The target is a putative quinol monooxygenase from Campylobacter concisus.

Target sequence: MFKKLFLLAVLTTFAFGAEAKVSLHELLSTPNNKTLLKQLGREKILSSKSEPGTQAIFFASAKSKPELFYVLEFYEDEAVYKKHISSAHFKKFASSSAEILASKKAIGLKKGLRFLKI

Starting nanobody, numbered sequentially along the chain: QVQLVESGGGLVQAGGSLRLSCAASGRISSKYAMGWFRQAPGKERESVAAIRLSRGRTHYADSVKGRFTISRDNSKNTVYLQMNSLKPEDTAVYYCAAGPGWLWDDPDYYDYWGQGTQVTVSS

Predicted structure:
């Protein structure tokens, strides 16, 4: 029976079990720029859909404070994250959004439980 | 290709002043930031200051607010760090960086790095 095939299956499950990268950012737009920030976020999401290992991006505004946005992102591992932030579309998002943000803050996360349906 | 070259480091007594310069070769996006990071021996690299190239918005680490001033000269692609009231704890290698600077204080958002210039503050 196929020991090589069993080893390959085990190796693929180990790659999936690599330490995942999760980031959470709080973005406060300047008052006149919330619509533009939403547009930039949409462009970031659409451009990111084809990236291998970029698993999910949640980009939403707070209902009670529409200028306040949260970006929750899931990447297969740190290397995938580093590749994402090196991309031309991320650099466009980063440089353009920095012009219209009143503040931005990375929110430190402890390791948590998650489920990603594949 | 962009290269960054720092200058202006040296030895200075506590309470003194020093001005660092960073000259960029080549074109940097007008929406980028340029900034300064520093690393003392045996310590982690830390953010110092950054300036956005478009409108000149500045950011400072709390440890240097009121003592250091970042500025730029867009005609020469040069950024300056004026360091006043220097303290021994400011002793470090100072690195110039340029990039999107999405979080101004996160080195991961800077594409280009200089080789560093030593600043030593004696007591």
């Amino acid at each position: 029976m196929f020991k090589k095939l069993f080893l390959l299956a085990v190796l693929t499950t180990f790659a999936f079990g690599a330490e995942a990268k999760v980031s959470l950012h709080e973005l406060l737009s300047t008052p006149n720029n919330k619509t533009l920030l939403k547009q930039l976020g949409r462009e970031k999401i659409l451009s990111s859909k084809s990236e291998p290992g970029t698993q999910a991006i949640f980009f939403a505004s707070a209902k009670s404070k529409p200028e306040l946005f949260y970006v929750l992102e899931f990447y297969e591992d740190e290397a995938v994250y580093k590749k994402h932030i090196s991309s031309a579309h991320f650099k466009k998002f980063a440089s353009s959004s920095a012009e219209i943000l009143a503040s931005k803050k990375a929110i430190g996360l402890k390791k948590g439980l998650r489920f990603l349906k594949i | 290709q962009v290269q960054l070259v720092e200058s202006g480091g040296g030895l200075v007594q506590a309470g003194g002043s020093l001005r660092l310069s960073c000259a960029a070769s080549g074109r940097i996006s007008s929406k980028y930031a340029m900034g300064w990071f520093r690393q003392a021996p045996g310590k982690e690299r830390e953010s110092v200051a950054a300036i956005r190239l478009s409108r000149g918005r500045t950011h400072y680490a709390d440890s240097v607010k009121g003592r250091f001033t970042i500025s730029r000269d867009n005609s020469k692609n040069t950024v300056y760090l004026q360091m006043n009231s220097l303290k021994p704890e400011d002793t470090a290698v100072y690195y110039c960086a340029a990039g999107p600077g999405w979080l101004w204080d996160d080195p991961d958002y800077y594409d280009y790095w200089g080789q560093g210039t030593q600043v030593t503050v004696s007591s």

Every structure and outcome here is a computed prediction, with no experiment to confirm it.

## Round 1: Position 32

Problem: Is binding lost with the nanobody swap Tyr32Trp?

Solution: Yes, predicted binding declines, so the starting design remains the current lead. In CDR1, Tyr32 rests against the target's Ser95. The tryptophan version cannot be placed reliably, perhaps because its larger ring fits poorly against that helix.

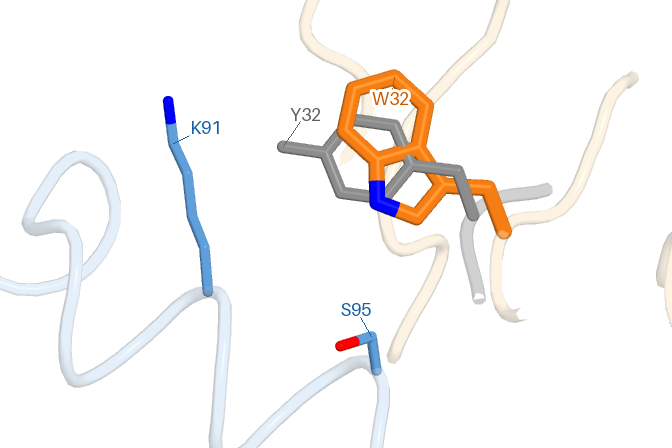
Tyr32Trp, with the old side chain gray, the new one orange, and target residues Lys91 and Ser95 blue. The close-ups each come from a single predicted structure, whose polar contacts are dashed; the discussion ignores those that don't recur across predictions.

## Round 2: Positions 31 and 109

Problem: Does Lys31Phe + Tyr109Gln improve on the current lead?

Solution: No, modelled binding falls sharply, with no dependable pose. Lys31 in CDR1 touched target Ser95 and hydrogen-bonded to Ser96, while Tyr109 in CDR3 hydrogen-bonded to target Tyr81 and lay against Ile85 and Phe90. Losing either the amine or the aromatic ring could be responsible.

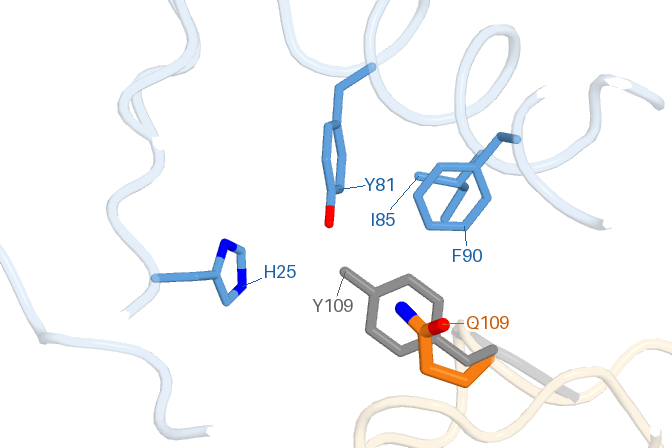
Tyr109Gln, laid onto the earlier pose, with target Tyr81, Ile85 and Phe90.

## Round 3: Positions 32 and 57

Problem: What's Tyr32Phe + Arg57Ile likely to do to binding?

Solution: It is predicted to diminish it greatly. Position 32 loses its hydroxyl, and isoleucine cannot reproduce the hydrogen bonding from CDR2's Arg57 to the target backbone at Leu101 and Ala102. The resulting complex is too uncertain to separate these effects.

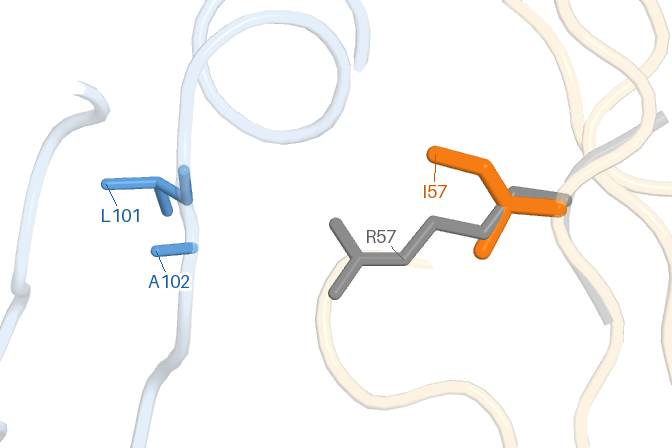
Arg57Ile beside target Leu101 and Ala102.

## Round 4: Positions 102 and 103

Problem: Is binding lost with Trp102Ser + Leu103Trp?

Solution: Yes, computed binding drops steeply, and no clear pose emerges. In CDR3, Trp102 nestled among target His25, Leu27, Phe90, Phe93, Ala94 and Lys104, while Leu103 leaned on that same lysine. Serine probably leaves this largely hydrophobic pocket empty, and a tryptophan next door apparently cannot compensate.

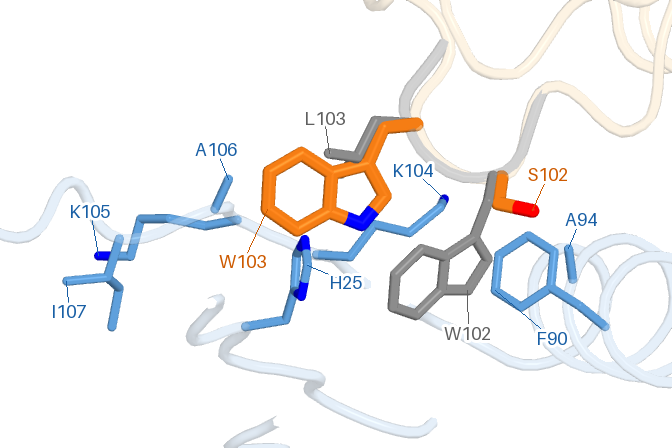
Trp102Ser + Leu103Trp, laid onto the earlier pose, with target His25, Phe90, Ala94 and Lys104.

## Round 5: Positions 54 and 102

Problem: Does the Ser54Lys + Trp102Phe version bind better than the current lead?

Solution: No, it is predicted to bind far worse, and its placement is unresolved. Ser54 in CDR2 hydrogen-bonded to target Glu99, and Trp102 to target Ser97 and, through a backbone bond, Lys104. Phenylalanine is smaller and lacks the indole NH, while lysine may be too long for serine's spot.

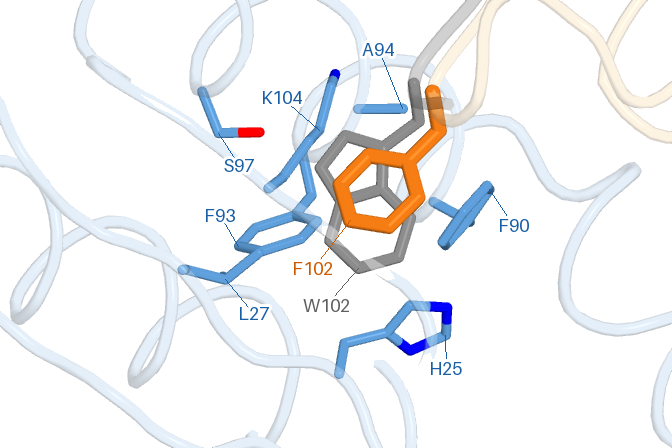
Trp102Phe among target His25, Leu27, Phe90, Phe93 and Ser97.

## Round 6: Position 109

Problem: What should we expect from Tyr109Glu?

Solution: Much weaker predicted binding, with no trustworthy pose. Glutamate puts a charge where the tyrosine ring covered target Ile85 and Phe90. Those nonpolar neighbours probably offer little in return for stripping water from a carboxylate.

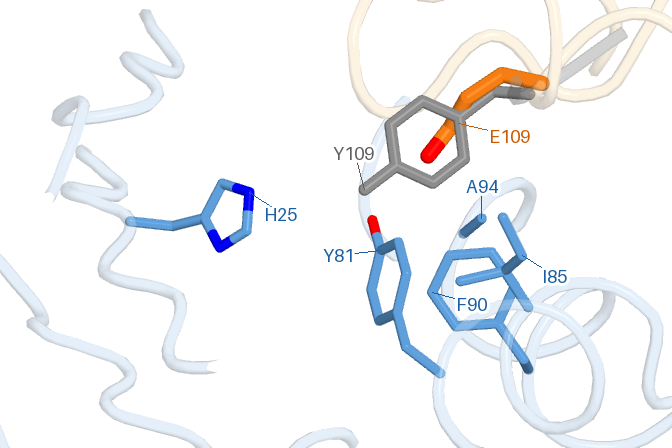
Tyr109Glu with target Tyr81, Ile85 and Phe90.

## Round 7: Positions 103 and 109

Problem: Does Leu103Ile + Tyr109Phe cost any binding?

Solution: Yes, modelled binding declines. Ile103 still touches target Lys104 and also reaches His25. Phe109 stays against target Ile85 and Phe90 but loses the hydrogen bond to Tyr81. The missing hydroxyl is a plausible cause, though neither swap is tested alone.

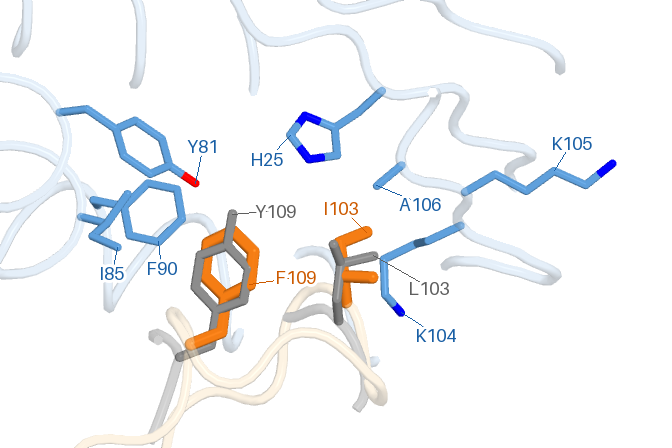
Leu103Ile + Tyr109Phe with target His25, Tyr81, Ile85, Phe90 and Lys104.

## Round 8: Positions 103 and 109 again

Problem: Compared with the current lead, does Leu103Asp + Tyr109Leu improve binding?

Solution: No, computed binding is far weaker, and the pose is uncertain. Leucine keeps position 109 hydrophobic but has neither the flat ring nor the hydroxyl for target Tyr81. Any attraction between Asp103 and the target's Lys104 seems insufficient to rescue the pair.

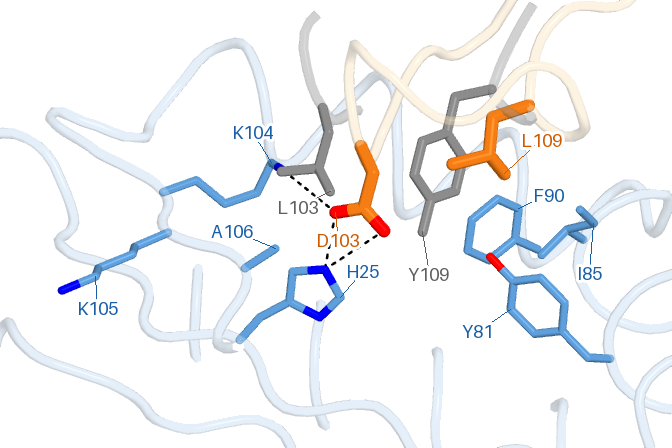
Leu103Asp + Tyr109Leu with target Tyr81, Ile85, Phe90 and Lys104.

## Round 9: Positions 31 and 103

Problem: What's Lys31Ile + Leu103Val likely to do?

Solution: It is expected to weaken binding severely. Isoleucine's side chain cannot hydrogen-bond to target Ser96, and valine has less reach toward target Lys104 than leucine. Without a credible new structure, the cause stays open.

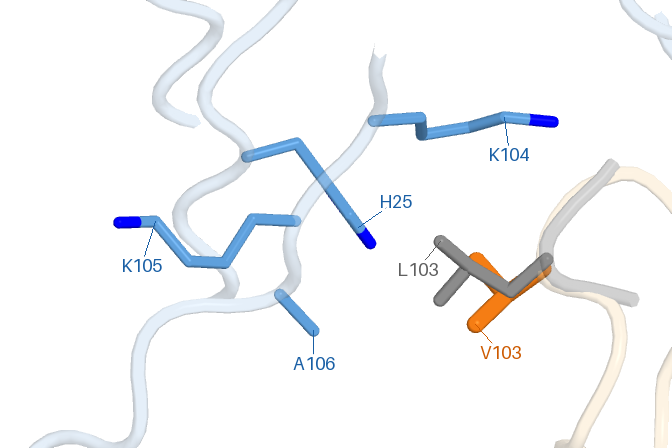
Leu103Val near target His25, Lys104, Lys105 and Ala106.

## Round 10: Back to position 32

Problem: Is binding lost with Tyr32Phe alone?

Solution: Yes, predicted binding plunges, leaving no reliable pose. Only a hydroxyl is removed, so this swap could by itself account for round 3. Tyrosine's simple contact with target Ser95 doesn't explain so large an effect.

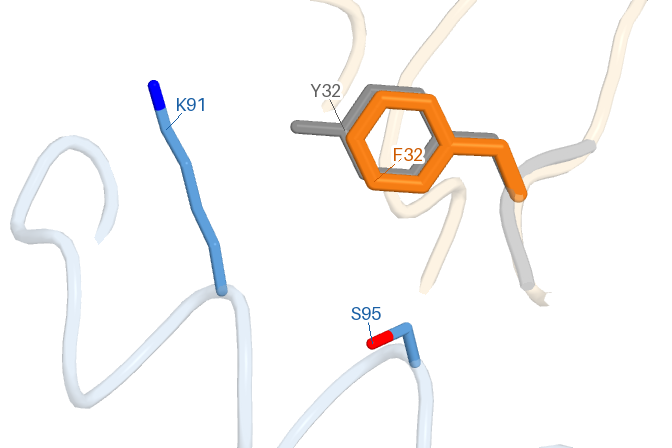
Tyr32Phe beside target Lys91 and Ser95.

## Round 11: Position 111

Problem: Does Asp111Gly improve on the current lead?

Solution: No, modelled binding declines heavily, and the nanobody's position becomes unclear. Asp111 in CDR3 sat against target Lys91 and formed a salt bridge with it. Glycine removes that charge pairing and may also loosen the loop.

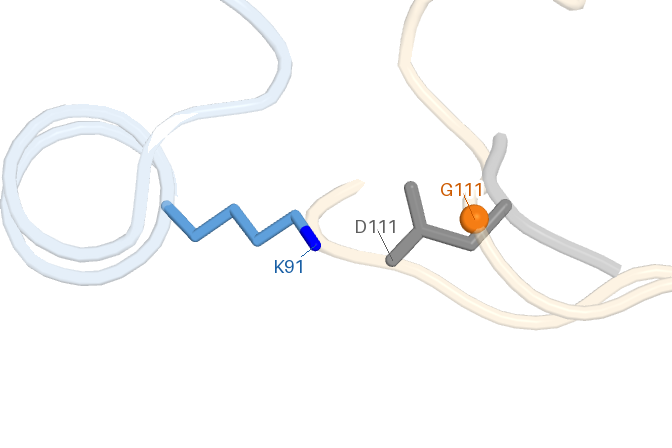
Asp111Gly beside target Lys91.

## Round 12: Position 111 again

Problem: How is Asp111Arg likely to affect binding?

Solution: The prediction is a large loss, again without a settled pose. Arginine brings a positive charge to the target's positive Lys91. Repulsion may contribute, but since glycine also fares badly, the lost salt bridge is the simpler explanation.

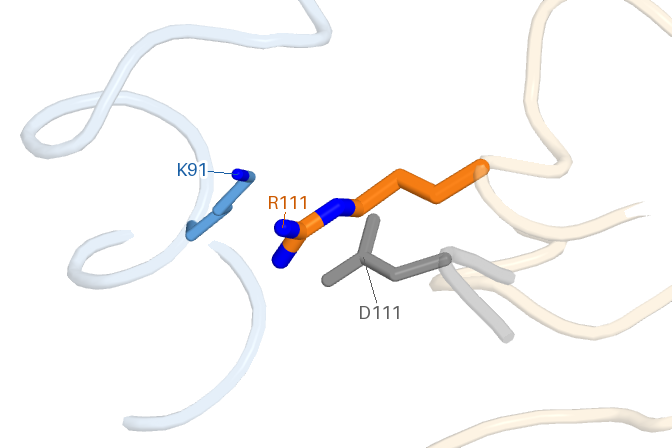
Asp111Arg beside target Lys91.

## Round 13: Positions 32 and 54

Problem: Does binding suffer with Tyr32Lys + Ser54Arg?

Solution: Yes, computed binding falls a long way, and no convincing complex emerges. The ring against target Ser95 and the small hydrogen-bonding partner of target Glu99 both become long, positive side chains. Arginine might suit a glutamate, but any benefit could be masked by losing Tyr32.

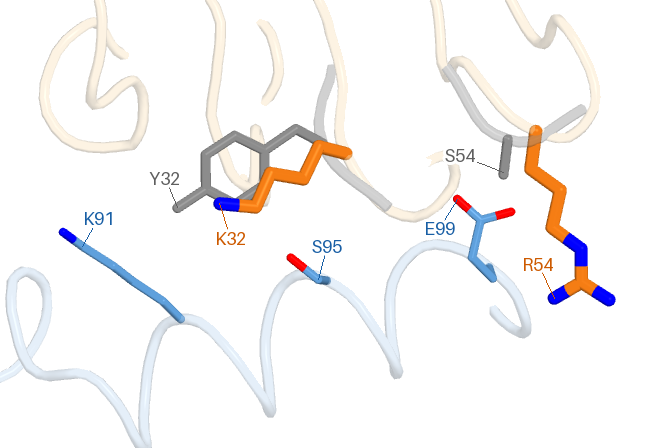
Tyr32Lys + Ser54Arg with target Lys91, Ser95 and Glu99.

## Round 14: Positions 52 and 103

Problem: Does the Arg52Thr + Leu103Ser version beat the current lead?

Solution: No, its predicted binding is much poorer and its placement doubtful. Arg52 in CDR2 lay against target Ala98 and formed a salt bridge with Glu99, which short, neutral threonine cannot do. That may be the main cost, although serine also trims the side chain facing target Lys104.

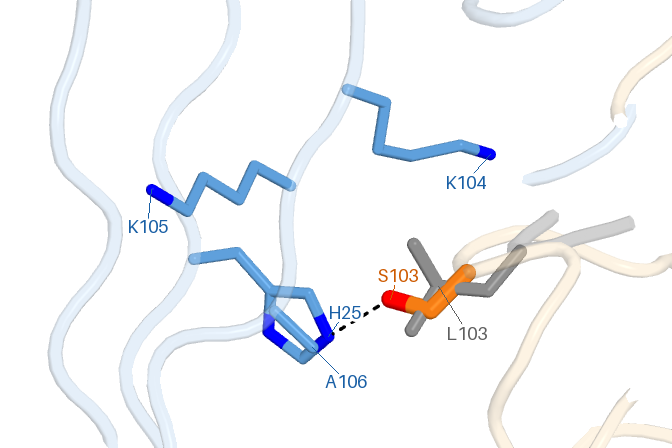
Leu103Ser near target His25, Lys104, Lys105 and Ala106.

## Round 15: Position 32 revisited

Problem: What's Tyr32Leu likely to do to binding?

Solution: It is predicted to reduce it sharply, with no firm pose, so the starting design is still the current lead. Leucine, phenylalanine and tryptophan each fall short here, suggesting that hydrophobic bulk beside target Ser95 cannot replace tyrosine's shape and hydroxyl.

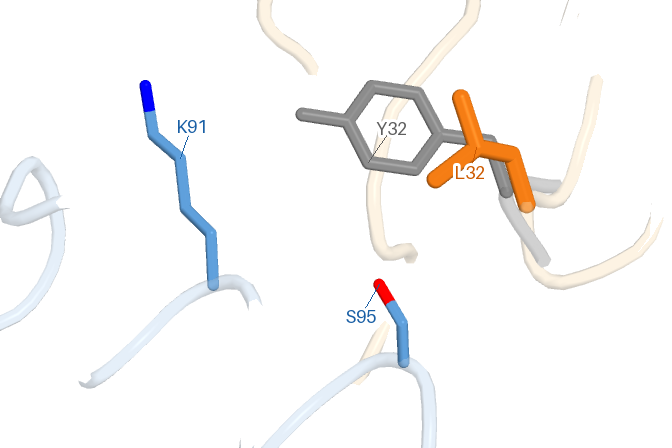
Tyr32Leu beside target Lys91 and Ser95.

## Round 16: Positions 57 and 103

Problem: Is binding lost with Arg57Leu + Leu103Gly?

Solution: No, predicted binding improves, and this version becomes the current lead. Leu57 gives up arginine's hydrogen bonding to the backbone of target Leu101 and Ala102 and finds no consistent partner, while Gly103 only grazes target Lys104.

Elsewhere, the nanobody's Pro100 gains contact with target Ala94 and Ser95. Its Asp108 no longer sits near the like-charged target Glu78 or presses against Lys82, though the salt bridge to that lysine remains. Glycine may let CDR3 settle more comfortably, but neither swap can be credited alone.

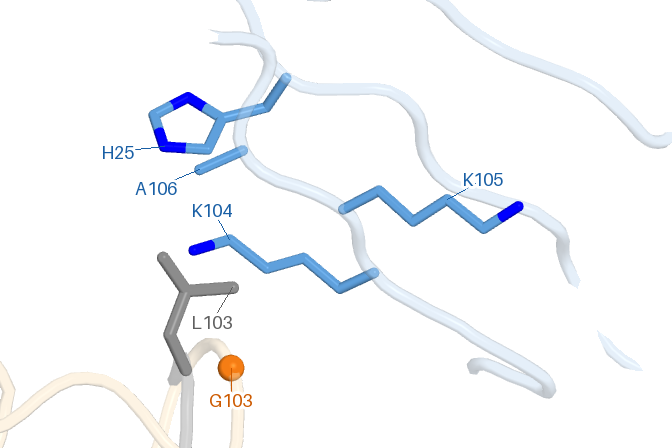
Leu103Gly near target His25, Lys104, Lys105 and Ala106.

## Round 17: Position 108

Problem: Does adding Asp108Met improve on the current lead?

Solution: Yes, modelled binding improves, and the swap is kept. Asp108 in CDR3 formed a salt bridge with target Lys82 and touched Ile85. Methionine loses the bridge but lies against both Tyr81 and Ile85, suggesting that this helical patch suits a flexible, nonpolar side chain. The nanobody's Asp106 also gains a salt bridge with target Lys104, which may contribute.

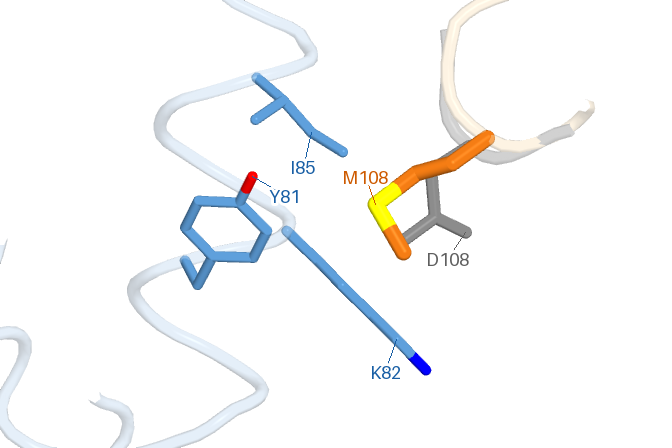
Asp108Met with target Tyr81, Lys82 and Ile85.

## What this target wants

The best design carries Arg57Leu + Leu103Gly + Asp108Met. It is predicted to bind far better than the start, with moderate confidence in the modelled interface.

Final sequence: QVQLVESGGGLVQAGGSLRLSCAASGRISSKYAMGWFRQAPGKERESVAAIRLSRGLTHYADSVKGRFTISRDNSKNTVYLQMNSLKPEDTAVYYCAAGPGWGWDDPMYYDYWGQGTQVTVSS

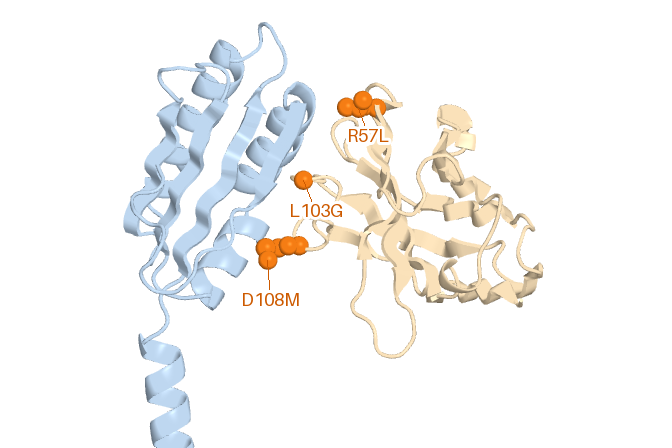
The final complex, with the target pale blue, the nanobody pale orange and the changed side chains as orange spheres.

The predictions favor an aromatic core in CDR3. Trp102 fills the pocket between the target's helix and strands and hydrogen-bonds to Ser97, while Tyr109 covers target Ile85 and Phe90 and bonds to Tyr81. Nonpolar Met108 and Pro100 extend the nanobody's contact along the helical surface.

Around that core, the favored design matches charges: Asp111 with target Lys91, Asp106 with target Lys104, and Arg52 and Arg55 with target Glu99. It also keeps Ser54 hydrogen-bonded to that glutamate, and Lys31 and Tyr32 against target Ser95. Leucine at 57 and glycine at 103 are favored as a pair, despite little direct contact.

The clearest things to avoid, according to single-swap predictions, are replacing Tyr32 even with another aromatic, removing the negative charge at 111, and putting one at 109. The case for keeping Lys31, Arg52, Ser54 and Trp102 is less direct, resting on their modelled contacts and on paired swaps.